# Side-chain chemistry of a minibinder against an ESAT-6-like protein

The helices of the ESAT-6-like protein from an unclassified Candidatus Epulonipiscium posed a problem of mixed chemistry: a long surface of aliphatic and aromatic side chains, interspersed with charged ones, had to be matched by a two-helix binder of 78 residues.

Target sequence: MAQIKVTADVLESKEVEASGLVADHGEAMEQIRLIVYALNEIWKGSAQTAFLREFDEIQPTLIDFRQVLDGYVDLMRQTAKEFRAEDERLASDMGSLPDFV

Starting binder: QSHLTKKEKIREKLKKELKIIRKAIQDNIAIMENLLGMAQAFVVMSGGAKKEVELAEAFEKEIGIFKKKLKKAEELLN

Predicted structure:
């Protein structure tokens, strides 16, 4: 697919959108946890035990994924900052300005 | 032009990090698909008990919503 030009504005837009996804992820995980807890209170048997074991096994992966999303937000923010700093340096060095006499 | 080279280095680092993040999202989508299958089987098997059916359907719905959000997050990386 065609590549989108990477700019500070694009990265900041992605940071904002990703921050919403981090919040959504946290809310979704809490709702799932509450439902699993409610099932544990009323559902008994070997199928319940197997399901709870599977759910417990995936939780570290889901926790790690939250950290991945946080890292993405930070990556977008930091990369945008680096692009803006480089543009300011170039403007200060007259590298982006025509020769003025 | 060293400033063009610096921006190129930043873009290459970004590309590498996004590849790792995409893999993590894809792994989580696969996990949600497995849980969705388990939840769907549970809905079928739980018949009769109203509260068990309601909770199993709520679980299936929440997994589906979460999977959709993961696919949206994957699209964000494009």

All structures and outcomes here were computed, not measured. Each variant was compared with the parent sequence, meaning the best design up to that point, and mutations always refer to the binder.

## 1. Arg11Glu + Leu76Gln

Arg11, in the binder's first helix, lay against target Phe83. Leu76, in the second, touched target Glu17, Ala18 and Tyr72 and made a backbone hydrogen bond to Lys14. Predicted affinity fell. The variant could not be placed reliably, and either the charge reversal or the loss of nonpolar surface may have been responsible.

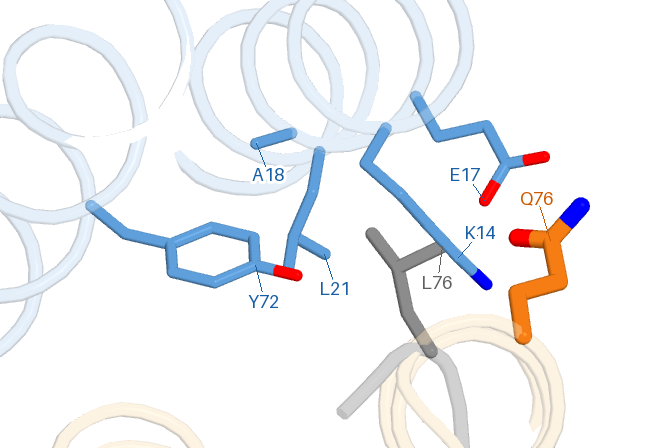
Leu76Gln near target Lys14, Glu17, Ala18 and Tyr72, with the old side chain gray, the new one orange and target residues blue. The close-ups each come from a single predicted structure, whose polar contacts are dashed; the text goes by what most predictions agree on, which may be fewer bonds.

## 2. Lys6Arg + Ile21Val

In the first helix, Lys6 formed a salt bridge with target Glu86, and Ile21 rested on target Tyr72. The pair lowered predicted affinity and left the binding geometry uncertain. Since arginine kept the charge, reduced packing by valine was a plausible but unproven cause.

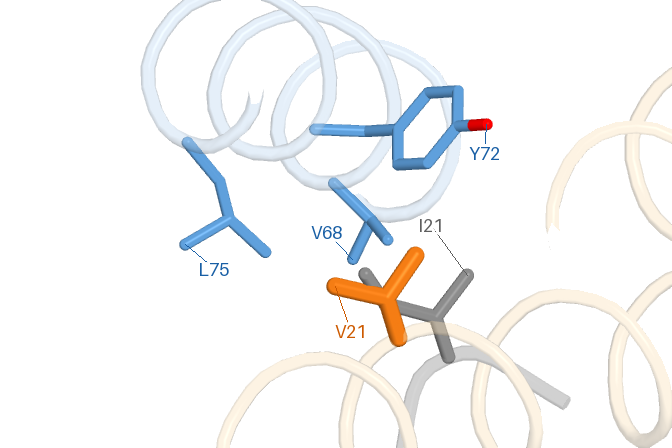
Ile21Val beside target Val68, Tyr72 and Leu75.

## 3. Phe59Val

Phe59, in the second helix, sat among target Ile32, Ile35 and Phe51. Predicted affinity dropped with this single mutation. No dependable complex emerged, but valine was probably too short to fill the space occupied by the ring.

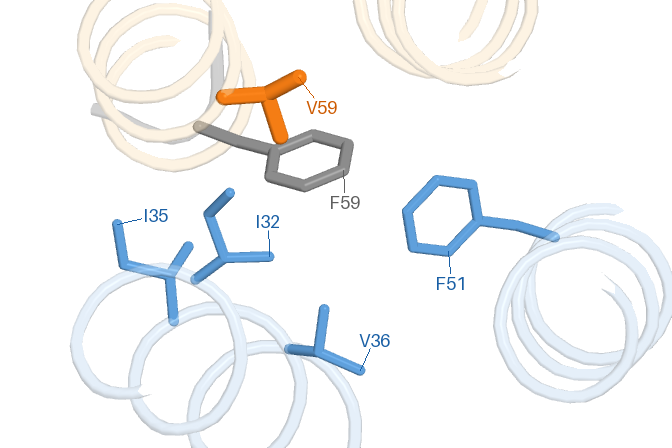
Phe59Val laid onto the parent's pose, with target Ile32, Ile35, Val36 and Phe51.

## 4. Leu76Lys + Leu77Val

Both leucines, near the binder's C-terminus, touched target Tyr72, and Leu76 also met target Lys14, Glu17 and Ala18. The result was a fall in predicted affinity, without a trustworthy structure. Adding a charge and shortening its neighbour may have weakened this nonpolar patch.

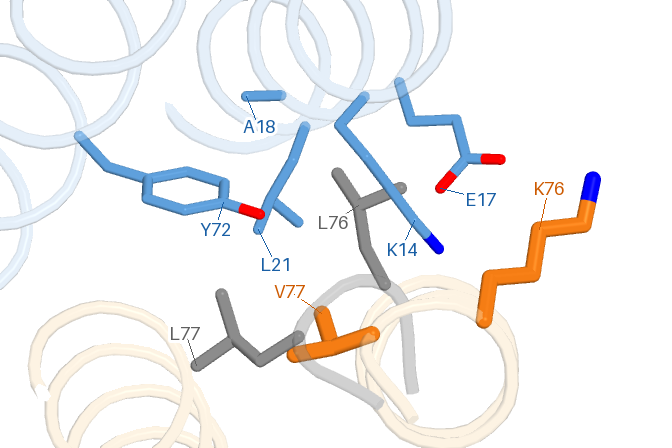
Leu76Lys + Leu77Val near target Lys14, Glu17, Ala18 and Tyr72.

## 5. Leu18His

Leu18 met target Tyr72 from the first helix. With histidine there, predicted affinity fell. Its contacts could not be established, though a polar imidazole would be expected to cost more to bury than leucine.

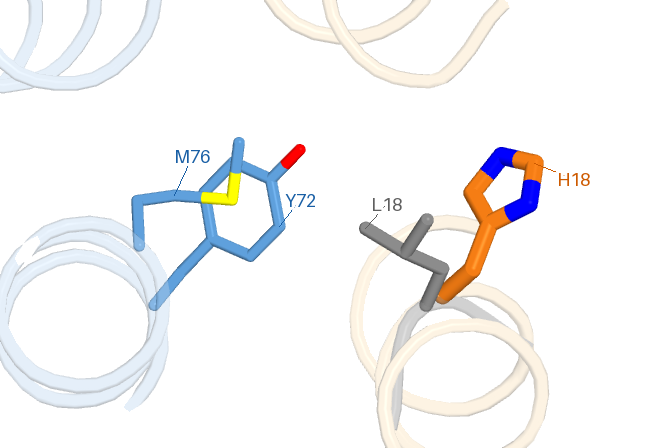
Leu18His with target Tyr72 and Met76.

## 6. Arg11Val + Lys72Ile

Arg11 leaned on target Phe83, while Lys72, in the second helix, only grazed target Leu21. Predicted affinity rose, and both mutations entered the parent sequence.

Val11 kept the Phe83 contact, and Ile72 settled against target Lys14, Glu17, Ala18 and Tyr72. The binder shifted: its Asn34 gained a hydrogen bond to target Glu54 and its Phe42 reached target Gln48 and Phe51, while its Leu55 and Phe59 lost some packing. Burial of isoleucine was a likely contributor, although neither mutation was tested alone.

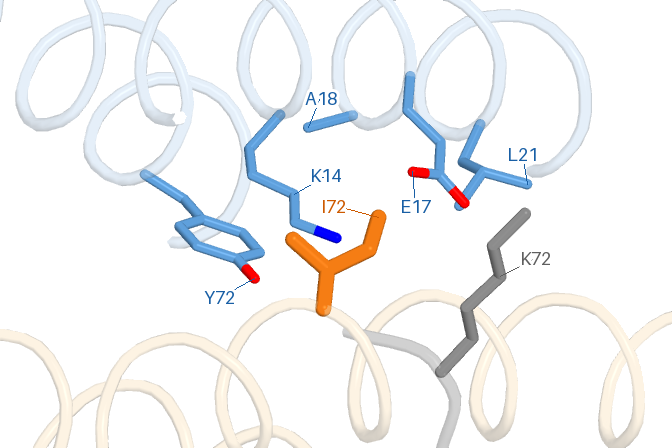
Lys72Ile, with the old binder laid onto the new pose, among target Lys14, Glu17, Ala18, Leu21 and Tyr72.

## 7. Val11Lys + Lys15Arg

Val11 touched target Phe83, whereas Lys15, one turn along, had no lasting partner. Predicted affinity was essentially unchanged, so the parent sequence stayed. Lys11 still met Phe83 and Arg15 remained free, suggesting that lysine's methylene chain could stand in for valine.

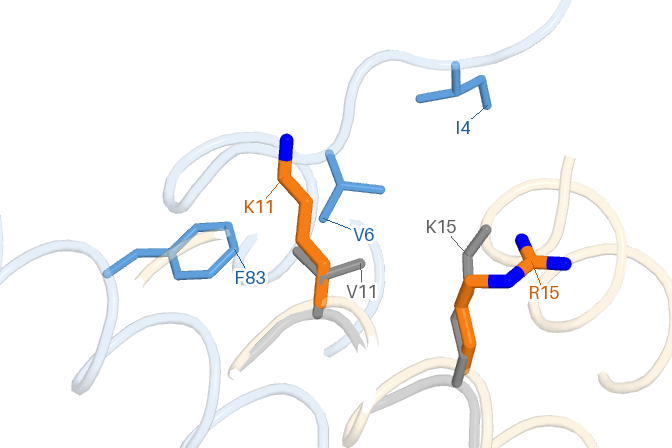
Val11Lys + Lys15Arg with target Ile4, Val6 and Phe83.

## 8. His3Glu + Leu76Met

His3, in the binder's opening loop, made no persistent contact, and Leu76 now lay against target Lys14 and Met76. Predicted affinity fell sharply, and no reliable arrangement was found. Flexible methionine may have fitted less well than branched leucine, but an effect of the new glutamate could not be excluded.

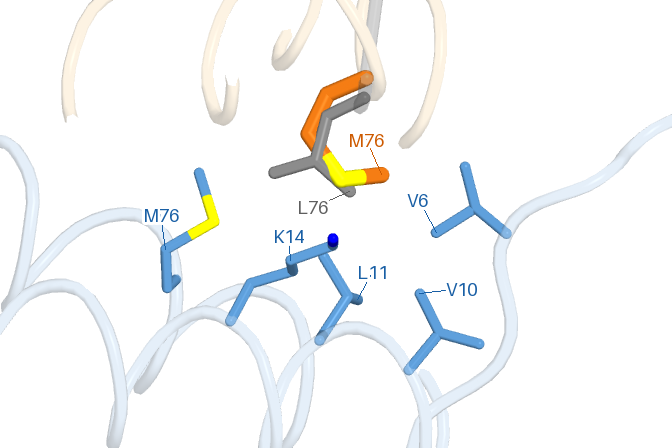
Leu76Met among target Val6, Val10, Leu11, Lys14 and Met76.

## 9. Ile25Ala + Leu35Val

Along the first helix, Ile25 contacted target Phe65, and Leu35 contacted target Phe51 and Glu54. A large fall in predicted affinity followed. The complex was too uncertain to inspect, but shortening both side chains probably left gaps over the target's aromatic rings.

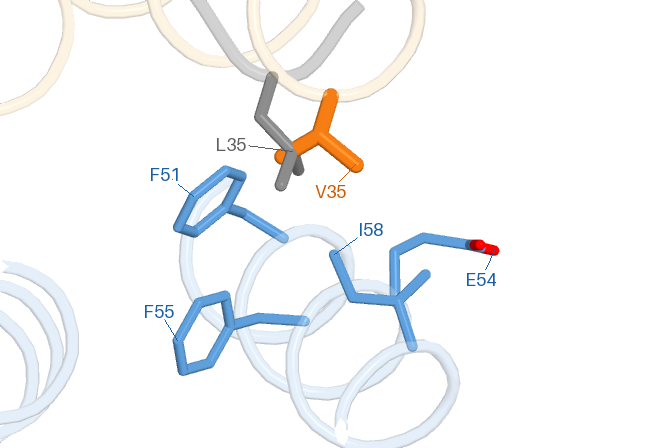
Leu35Val beside target Phe51, Glu54, Phe55 and Ile58.

## 10. Leu14Lys + Leu76Phe

Binder Leu14 rested on target Leu75 and Thr79, and binder Leu76 on target Lys14 and Met76. Predicted affinity dropped steeply, leaving no credible binding geometry. A buried charge at position 14, crowding at position 76, or both could have accounted for it.

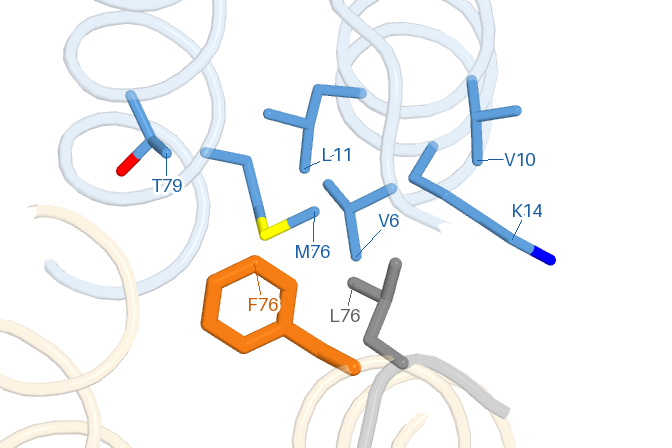
Leu76Phe among target Val6, Leu11, Lys14, Met76 and Thr79.

## 11. Lys7Asp + Phe42Arg

Lys7 touched target Glu86 and formed a salt bridge with Asp87. At the other end of the first helix, Phe42 nestled among target Trp43, Ala47, Gln48 and Phe51. This variant lost much of the parent's predicted affinity and could not be positioned with confidence. Aspartate presumably faced like charges, while arginine brought a charge into a largely nonpolar pocket.

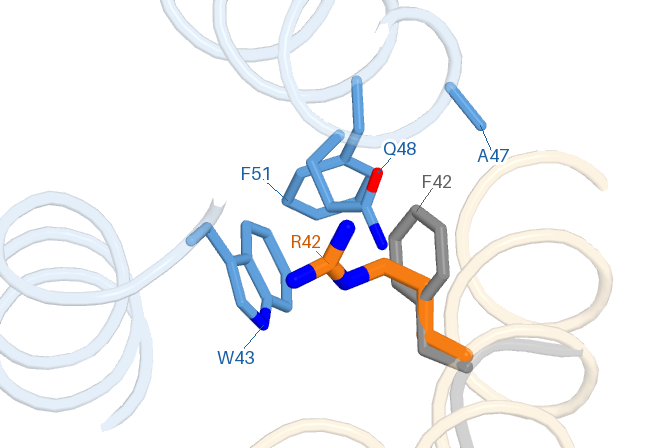
Phe42Arg laid onto the parent's pose, with target Trp43, Ala47, Gln48 and Phe51.

## 12. Phe42Tyr

This mutation added a hydroxyl to the ring lying among target Trp43, Ala47, Gln48 and Phe51. Predicted affinity fell.

Tyr42 hydrogen-bonded to the backbone of target Ala47 and Phe51, but the binder moved. Although its Lys6 gained a salt bridge to target Glu86, its Leu14, Leu18 and Ile25 came away from target Leu75, Tyr72 and Phe65, respectively. Accommodating the hydroxyl apparently cost more packing than the new bonds repaid.

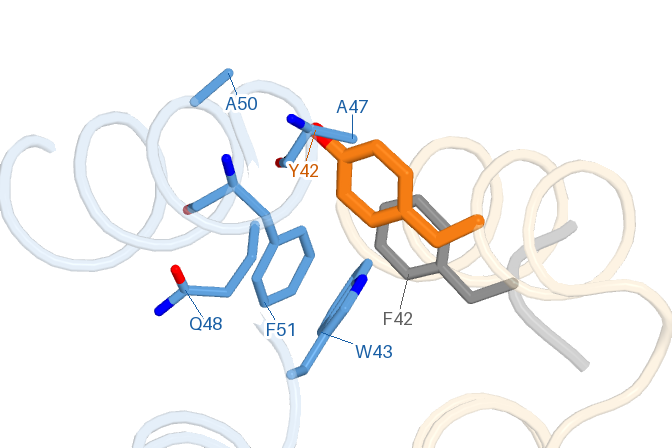
Phe42Tyr with target Trp43, Ala47, Gln48, Ala50 and Phe51.

## 13. Ile25Val + Glu52Trp

Ile25 lay on target Phe65, and Glu52, early in the second helix, hydrogen-bonded to target Trp43. Predicted affinity fell markedly.

Val25 kept its partner, and Trp52 pressed against target Leu39, Trp43 and Phe51 without the hydrogen bond. Binder Asn34, Leu35 and Phe42 lost their respective contacts with target Glu54, Phe51 and Gln48, suggesting that the bulky indole disturbed its surroundings.

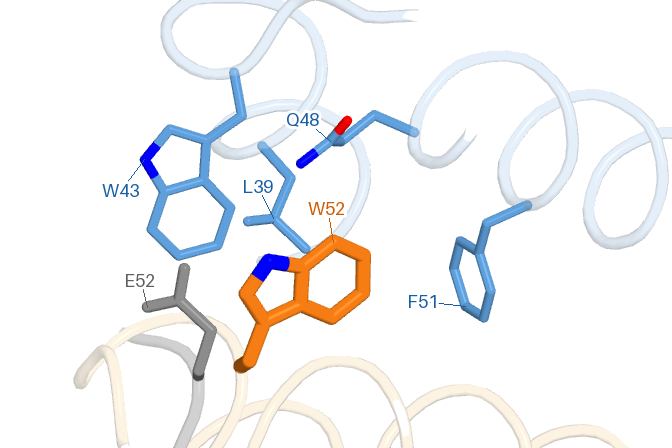
Glu52Trp with target Leu39, Trp43, Gln48 and Phe51.

## 14. Val11Arg + Lys71Ala

Val11 contacted target Phe83, and Lys71, in the second helix, had no regular target partner. Predicted affinity rose, making this the parent sequence.

The restored Arg11 packed against Phe83 and also hydrogen-bonded to the backbone of target Val6, which valine's side chain could not do. Ala71 stayed clear of the target but may have stabilized its helix, so the credit could not be assigned.

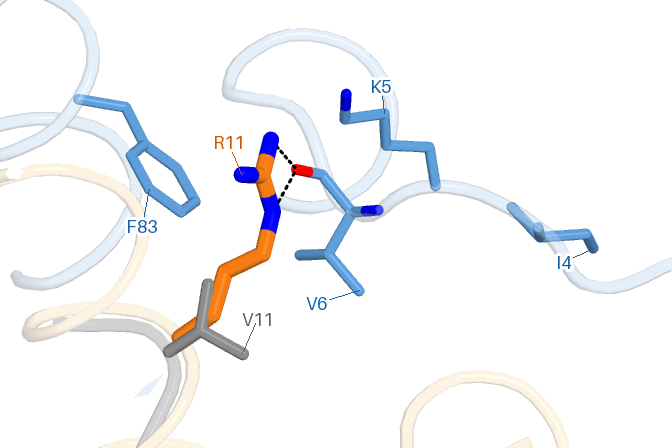
Val11Arg with target Ile4, Lys5, Val6 and Phe83.

## 15. Glu17Pro + Ala49Gly

Binder Glu17 touched target Leu75 from within the first helix, while Ala49 sat in the connecting loop without a stable contact. There was a steep fall in predicted affinity, and the complex was poorly defined. Proline, lacking a backbone NH, probably disrupted the helix, and glycine may have loosened the loop.

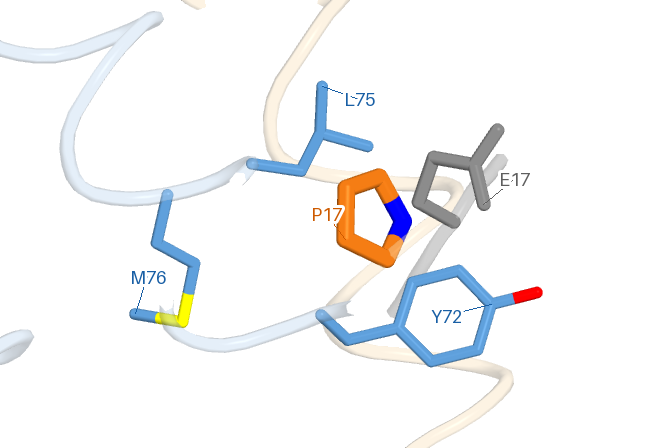
Glu17Pro near target Tyr72, Leu75 and Met76.

## 16. Lys69Leu

Lys69, in the second helix, lay against target Leu21 and Leu69, with a backbone hydrogen bond to target Tyr72. Predicted affinity rose substantially, and the mutation was carried forward.

The new leucine preserved those interactions and added packing against target Ala18 and Tyr72, while binder Ala73 also closed onto that tyrosine. This lone mutation probably helped by filling a hydrophobic site without the cost of desolvating a charge.

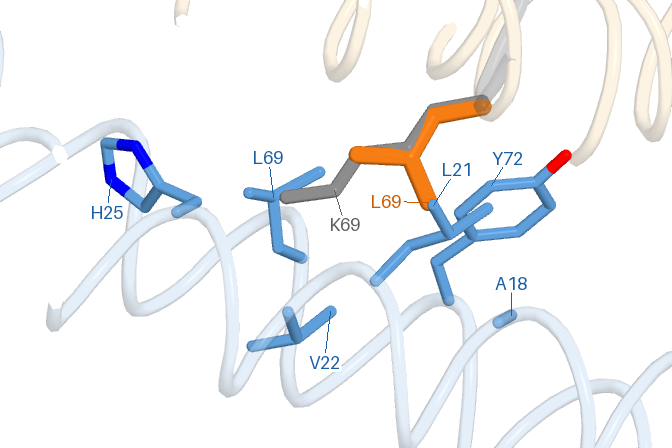
Lys69Leu among target Ala18, Leu21, Val22, His25, Leu69 and Tyr72.

## 17. Ile25Tyr + Asn28Leu

Midway along the first helix, Ile25 touched target Phe65 and Tyr72, and Asn28 also met Phe65. Predicted affinity declined. Both replacements kept these partners, with Tyr25 adding target Leu69 and Leu28 adding target Leu62. The contacts did not explain the loss, though crowding was possible.

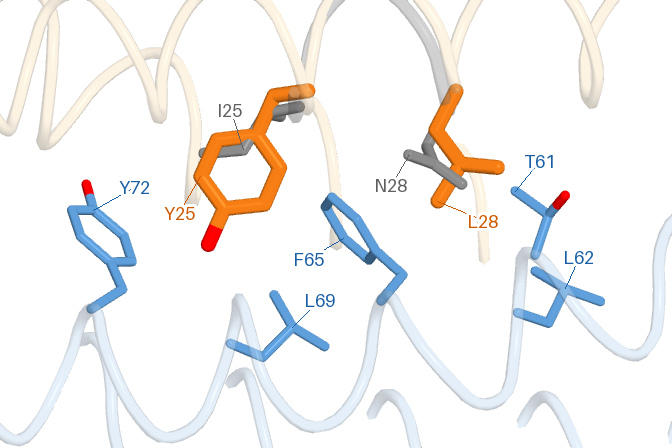
Ile25Tyr + Asn28Leu with target Thr61, Leu62, Phe65, Leu69 and Tyr72.

## 18. Ile65Val

Ile65, in the second helix, contacted target Leu21, Asp24 and His25. Predicted affinity held about level, and the parent sequence was retained. Valine reached the same residues, so the extra carbon seemed dispensable. A new backbone hydrogen bond from binder Asn78 to target Gln3 brought no evident net gain.

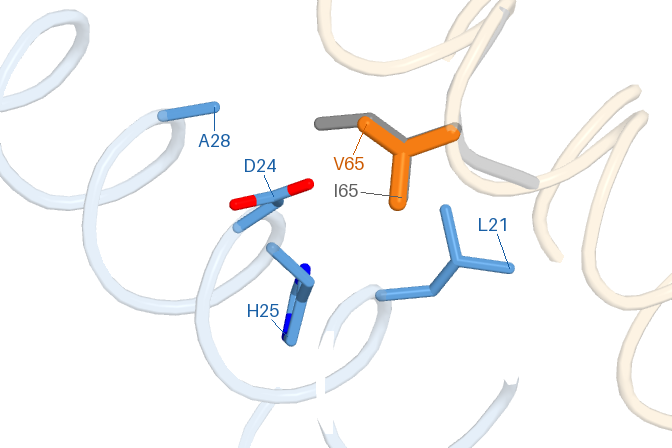
Ile65Val beside target Leu21, Asp24, His25 and Ala28.

## What the predictions favored

The best design was variant 16, which differed from the start by Lys69Leu + Lys71Ala + Lys72Ile and had far higher predicted affinity.

Final binder: QSHLTKKEKIREKLKKELKIIRKAIQDNIAIMENLLGMAQAFVVMSGGAKKEVELAEAFEKEIGIFKKLLAIAEELLN

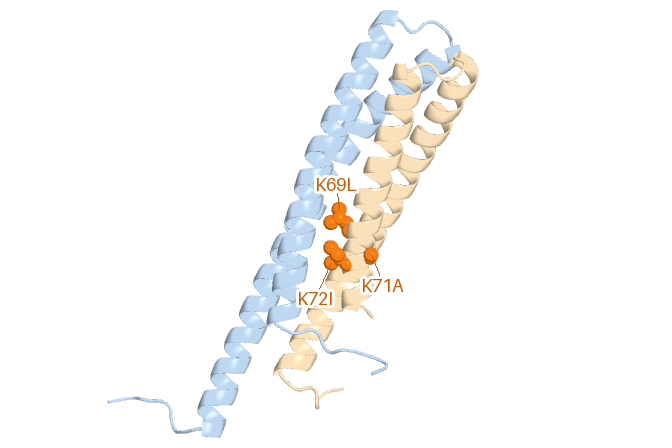
The final complex, with the target pale blue, the binder pale orange and side chains that differ from the start as orange spheres.

The predictions favored a continuous hydrophobic face across two intact helices. The clearest gain came from leucine at binder position 69, which joined Ile72 against target Ala18 and Tyr72. Single mutations also supported binder Leu18 against target Tyr72, Phe42 against target Trp43 and Phe51, and Phe59 against target Ile32 and Phe51.

Paired mutations gave less direct support for aliphatic residues at binder positions 14, 21, 25, 35 and 76, and every variant that replaced Leu76 lost predicted affinity. The same caution applied to the polar links from binder Lys7 to target Asp87, Arg11 to the backbone of target Val6, and Glu52 to target Trp43. Binder positions 15 and 65 tolerated conservative changes.

The models disfavored charged or polar groups in the hydrophobic sites, a smaller side chain at position 59 and, probably, proline within a helix. Added bulk or extra hydrogen bonds did not by themselves raise predicted affinity, and the favored side chains were those that fitted while preserving the packing along the rest of the interface.